The target is Archease from the Cyanobacteriota/Melainabacteria group: MSDESGKSATGAGFELLDHPADMGLRVWAGSQEELFSTAGLALTSVLFDTNEIEARTGCEIEVAGSDLELLLYNWLSELLFLFDAEATIFREIDVVSITSDAGNLHLKARAKGEEYESERHSLKTYVKAVTLHQLQIRAGENGYEAVIYLDI

The starting design is a 92-residue minibinder: RAKTLAELREEALETLRFIVENVEGEVRRELEEAYERVRNAPDDGLLEVVAEALRVMKKYASRNDLIMNQRLGLRNIYTAVREIERRRAARR

The site centres on a helical stretch of the target, where acidic E78, D84 and E86 lie among Y73, N74, S77, F81, L82 and A85. Strand residues such as E62 and A64, and loop residue Y126, flank it. Every structure and binding outcome here is a computational prediction, not a measurement.

At the start, binder helix 3 sets L54 against target F81 and pairs R55 with target E86. On helix 4, R71 and R75 form salt bridges with target E78, R82 pairs with target D84, and Y78 rests on target F81, D84 and A85. Residues belong to the binder unless marked as the target's. Each step modifies the incumbent, the best design so far, and is judged against it.

Q: Evaluate K58->F: better binder, worse binder, or equivalent?

A: A far worse binder, by prediction. K58, on helix 3, only grazes target L82, yet with phenylalanine no reliable binding pose emerges. Losing a positive charge near an acidic surface may be the cause.

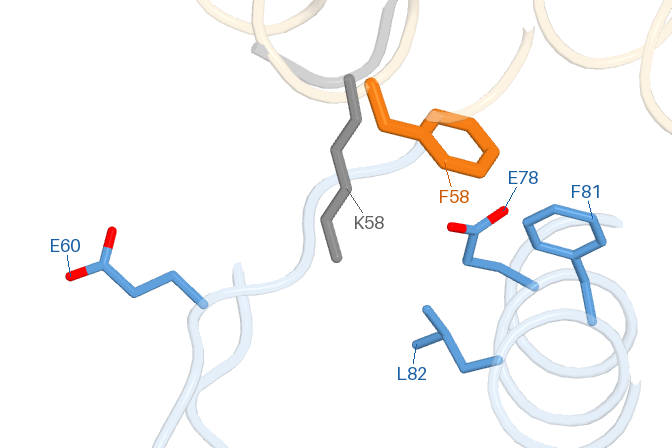
K58->F overlaid on the earlier pose, with the old side chain gray, the new one orange, and target E60, E78, F81 and L82 blue. These views use one predicted model apiece and draw its polar contacts as dashes; the text counts only contacts that most of the models share.

Q: Are K58->R and R63->D together likely to harm binding?

A: No, they are predicted to help, and both enter the incumbent. R58 hydrogen-bonds to the backbone of target E60, which lysine did not, and M68 gains contact with target E62. Loop position 63 has no stable target contact before or after. The new bond is a plausible explanation, but neither substitution is tested alone.

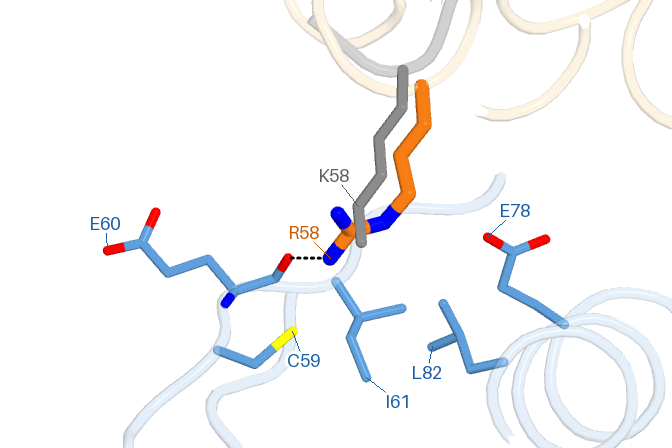
K58->R beside target E60, E78 and L82.

Q: Does L54->R with R75->K do anything to binding at all?

A: Yes, it greatly weakens predicted binding, leaving no dependable pose. L54 lay against target F81, while R75 hydrogen-bonded to target N74, paired with target E78 and touched target S77 and F81. A charge may suit the first spot poorly, and lysine may be unable to reproduce arginine's network at the second.

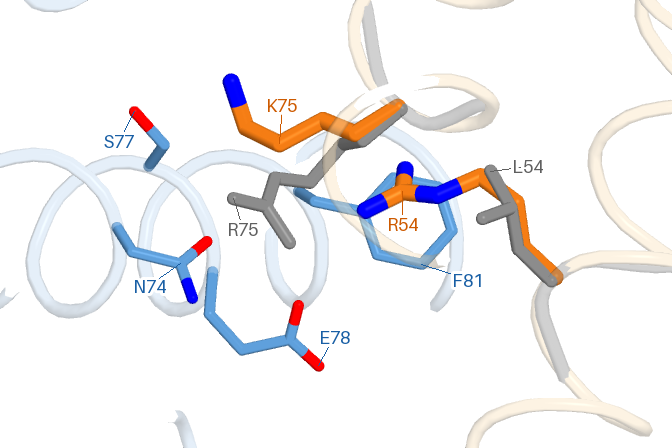
L54->R and R75->K overlaid on the earlier pose, with target N74, S77, E78 and F81.

Q: Evaluate N76->D: better, worse, or equivalent?

A: About equivalent in the prediction, so the incumbent stays. Either side chain at this helix 4 position hydrogen-bonds to target Y73. R75 gains a bond to the backbone of target N74 while L72 loses contact with target Y73, changes that may offset each other.

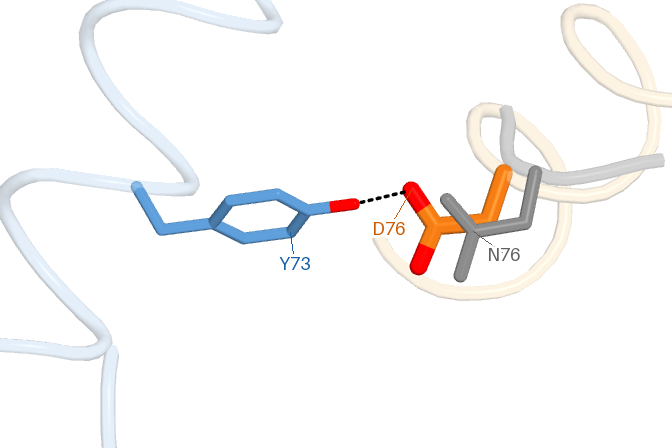
N76->D beside target Y73.

Q: Is R58->K with R86->M likely to be harmful?

A: Yes, it is predicted to be very harmful. Lysine loses the bond to the backbone of target E60 and only brushes target E78 and L82. On helix 4, methionine still touches target Y126 but drops arginine's hydrogen bond to it. E83 also loses target Y126 and K128, and L72 loses target Y73. Either substitution could be responsible.

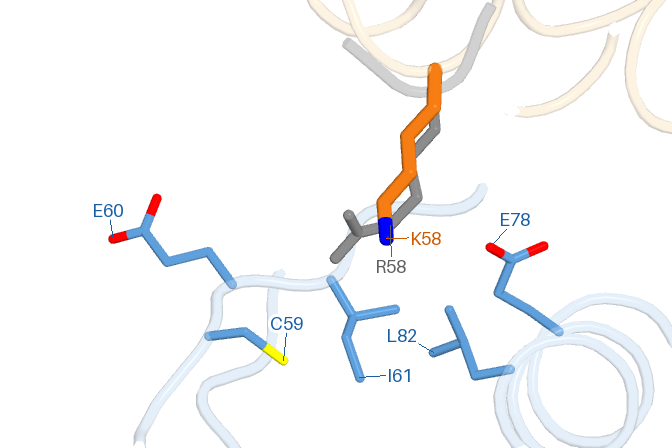
R58->K beside target E60, E78 and L82.

Q: Does L72->S do anything to binding?

A: Yes, it strengthens predicted binding, and S72 joins the incumbent. Leucine, on helix 4, lay against target Y73, whereas serine just reaches target N74. These contacts do not explain the gain, though a small polar residue may fit more easily here.

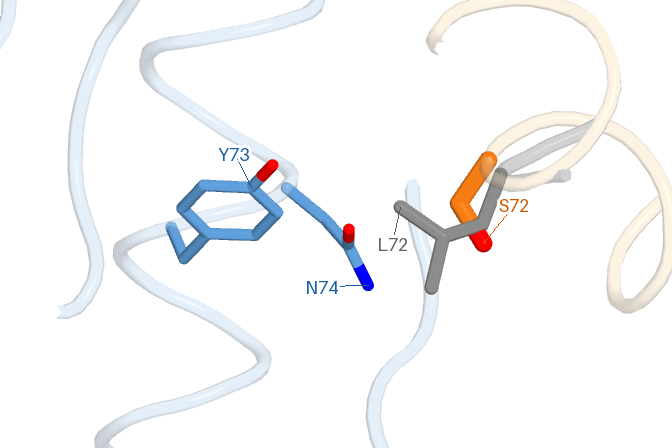
L72->S beside target Y73 and N74.

Q: Evaluate R58->E: better binder, worse binder, or equivalent?

A: A much worse binder is predicted. Arginine bonded to the backbone of target E60 and leaned on target L82, while the glutamate variant cannot be placed with confidence. Repulsion from nearby target glutamates is a reasonable inference.

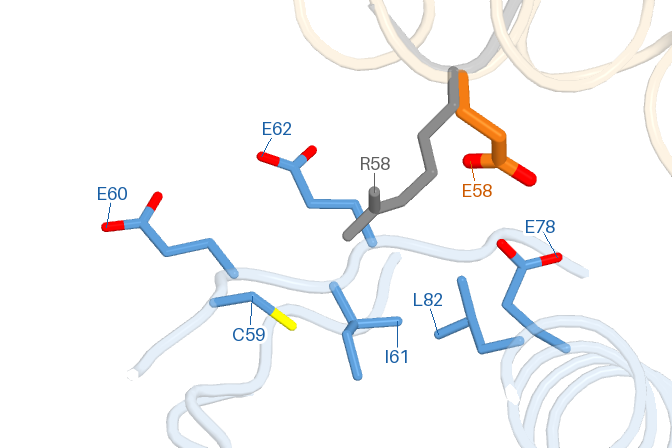
R58->E overlaid on the earlier pose, with target E60, E62, E78 and L82.

Q: Are R58->L and Y78->V likely to hurt binding?

A: Yes, the predicted harm is severe, with no trustworthy pose. Leucine cannot make R58's hydrogen bond. Valine lacks both the ring that covered target F81, D84 and A85 and the hydroxyl that bonded to target D84. The two effects cannot be separated here.

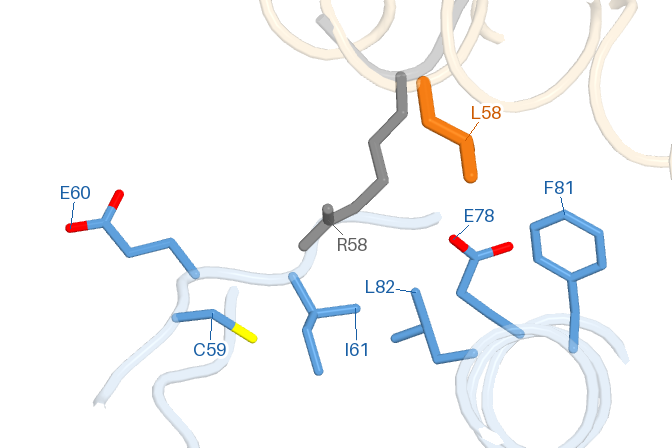
R58->L overlaid on the earlier pose, with target E60, E78, F81 and L82.

Q: Does Y78->R affect binding at all?

A: Yes, it sharply weakens modelled binding, and the pose becomes uncertain. Arginine could in principle pair with target D84, but it probably cannot replace a flat ring lying across target F81 and A85. An acidic site does not necessarily welcome positive charge everywhere.

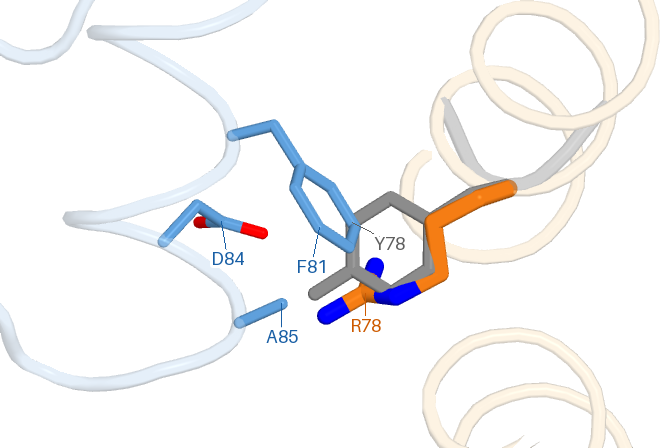
Y78->R overlaid on the earlier pose, with target F81, D84 and A85.

Q: Evaluate R75->S with R86->V: better, worse, or equivalent?

A: Far worse, as computed, with no convincing arrangement of the complex. Serine seems too short to span target N74, S77, E78 and F81 as R75 did, and valine cannot supply R86's hydrogen bond to target Y126. Either loss could matter.

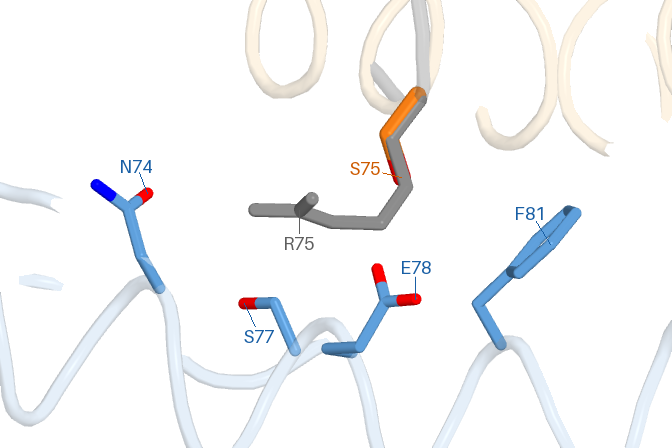
R75->S overlaid on the earlier pose, with target N74, S77, E78 and F81.

Q: Is R71->Y with S72->Y likely to be harmful?

A: Yes, it is expected to weaken binding. Y71 touches and hydrogen-bonds to target E78, but the salt bridge is gone. Y72 rests on target N74 and bonds to the backbone of target A64. Meanwhile R58 trades target E60 and L82 for a salt bridge with target E86, and M68 loses target E62. The new contacts apparently do not repay the losses.

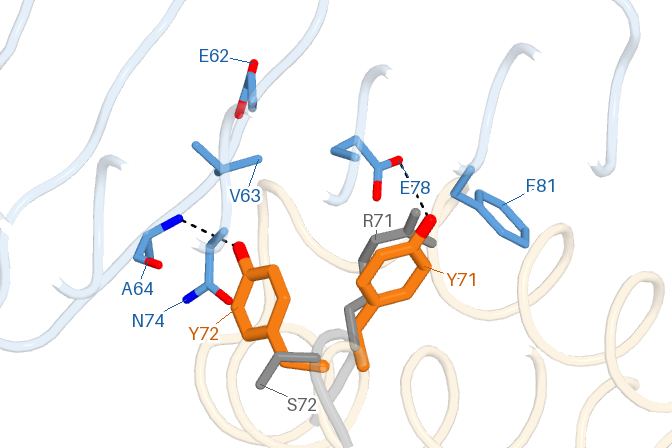
R71->Y and S72->Y beside target E62, A64, N74 and E78.

Q: Does R71->K with N76->D do anything to binding?

A: Yes, it strengthens predicted binding, and both substitutions pass into the incumbent. K71 keeps the salt bridge with target E78 and adds a bond to the backbone of target E62. D76 keeps the hydrogen bond to target Y73 and now also nestles against it. R58 shifts from target E60 to a salt bridge with target E86, and S62 bonds to target E62, although M68 loses target A64 and E83 its bond to target Y126. N76->D alone was neutral, which hints at K71 or the combination, but that comparison preceded L72->S.

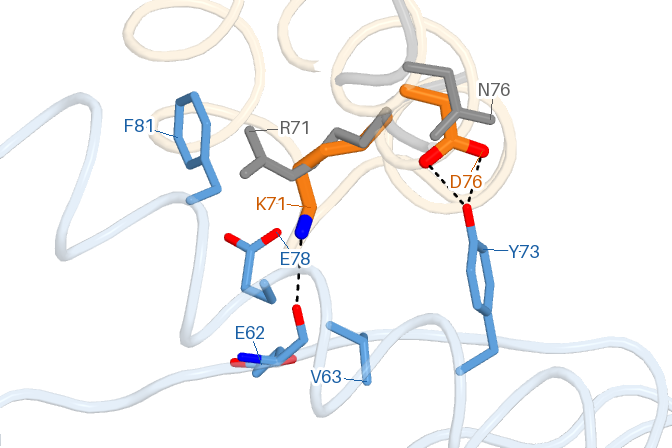
R71->K and N76->D beside target E62, Y73 and E78.

Q: Evaluate R55->K with R75->F: better, worse, or equivalent?

A: Much worse, by prediction. K55 still touches target E86 but forms no salt bridge. F75 retains contact with target S77 and F81 while losing the bonds to target N74 and the pairing with target E78. Contacts from R58, S62 and Y78 also drop away. Packing alone seems a poor replacement for charge pairing.

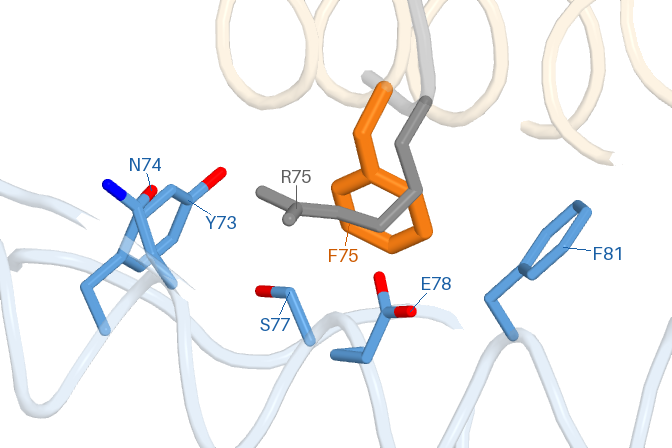
R75->F beside target N74, S77, E78 and F81.

Q: Are R58->K and D76->N likely to harm binding?

A: Yes, a large loss is predicted. Both restore starting residues. K58 gives up the salt bridge with target E86 and merely skims target L82, while N76 hardly reaches target Y73. R75 also loses its bond to the backbone of target N74, and Y78 its packing against target D84. Lysine again fails to copy R58's contacts, though its share of the loss is unknown.

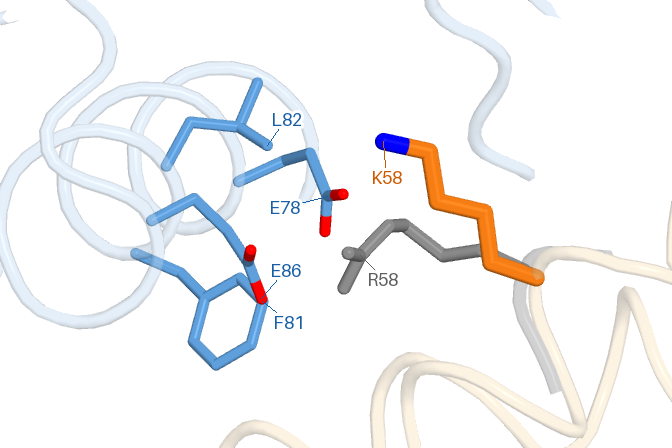
R58->K beside target E78, L82 and E86.

Q: Does R75->M make any difference to binding?

A: Yes, it greatly weakens computed binding. Methionine only leans on target E78, without arginine's salt bridge, its bonds to target N74 or its contact with target S77 and F81. This step isolates position 75 and suggests that a long side chain is not enough without the charged, hydrogen-bonding tip.

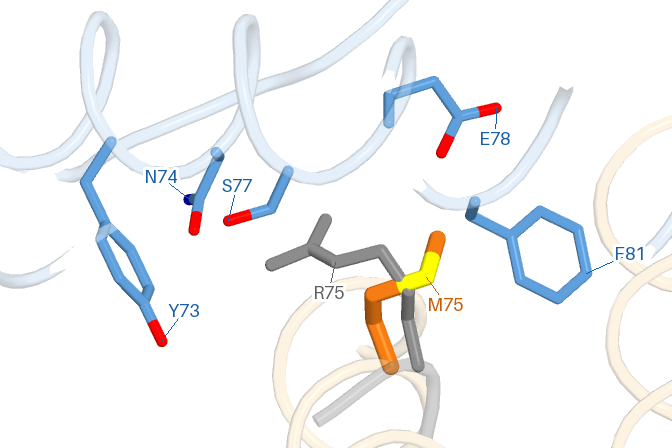
R75->M beside target N74, S77, E78 and F81.

Q: Evaluate K71->E: better binder, worse binder, or equivalent?

A: A far worse binder is expected. Lysine linked target E78 and the backbone of target E62, whereas glutamate holds no lasting contact, probably because like charges repel. The surrounding contacts rearrange: R58 gains a salt bridge with target E78, M68 moves from target E62 to target A64, and N69 loses its bond to target N104.

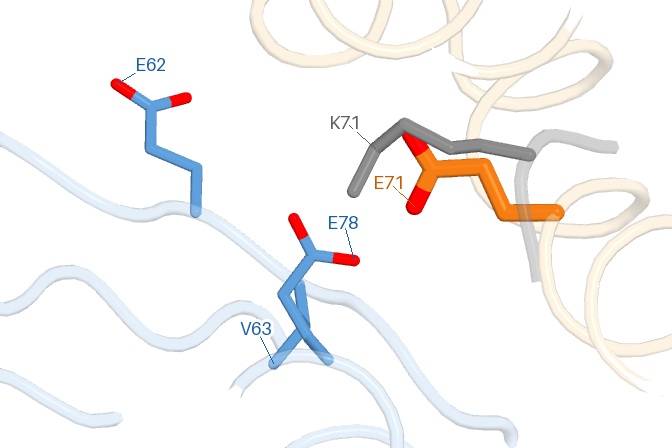
K71->E beside target E62, V63 and E78.

Q: Is R55->Y with R58->H likely to be harmful?

A: Yes, it is predicted to be very harmful, and no reliable pose remains. Both arginines formed salt bridges with target E86. Tyrosine is neutral and histidine usually is, so that glutamate presumably loses both charged partners.

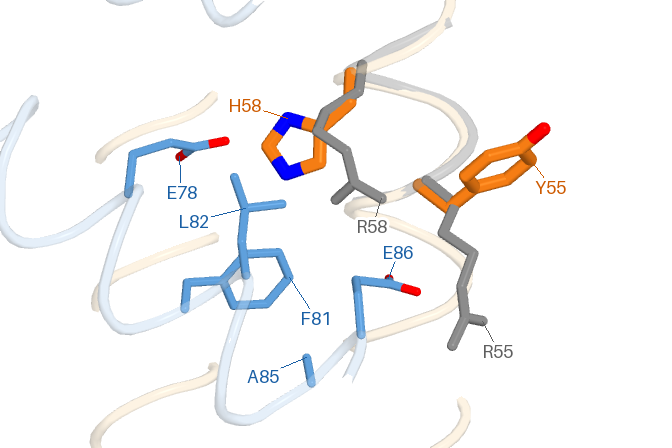
R55->Y and R58->H overlaid on the earlier pose, with target F81, L82, A85 and E86.

The best design overall carries K58->R, R63->D, R71->K, L72->S and N76->D. Its interface is modelled with confidence, and it is predicted to bind far better than the start.

Its sequence is: RAKTLAELREEALETLRFIVENVEGEVRRELEEAYERVRNAPDDGLLEVVAEALRVMRKYASDNDLIMNQKSGLRDIYTAVREIERRRAARR

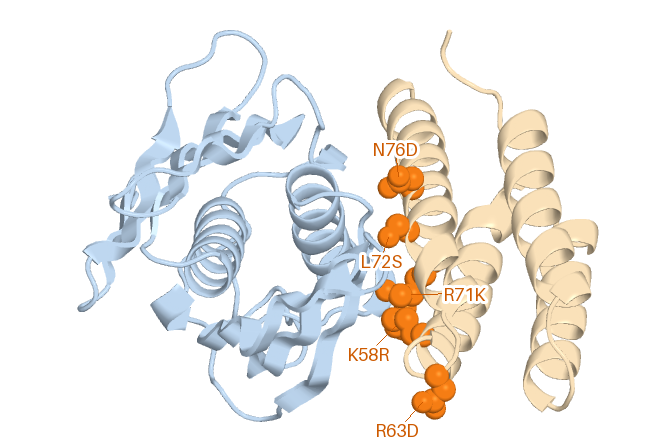
The final complex, with the target pale blue, the binder pale orange and the side chains that differ from the start as orange spheres.

The predictions favor a binder that meets this target's acidic residues with well-placed positive charges: R55 and R58 at target E86, K71 and R75 at target E78, and R82 at target D84. Arginine is preferred at 58 and 75, where every variant replacing it fares far worse, although the lysine comparisons all include a second substitution. Position 71 accepts either basic residue, with lysine in the best design.

Between these charges, the predictions favor aromatic Y78 over target F81 and A85, with hydrophobic L54 alongside, though L54 is never changed alone and R82 never at all. Small, polar S72 suits the space by target N74, and position 76 offers target Y73 a hydrogen bond. At the edges, M68 rests on the target's strands and R86 on target Y126. The changes to avoid are negative charge at 58 or 71, neutral replacements for the salt-bridging residues, and loss of the ring at 78.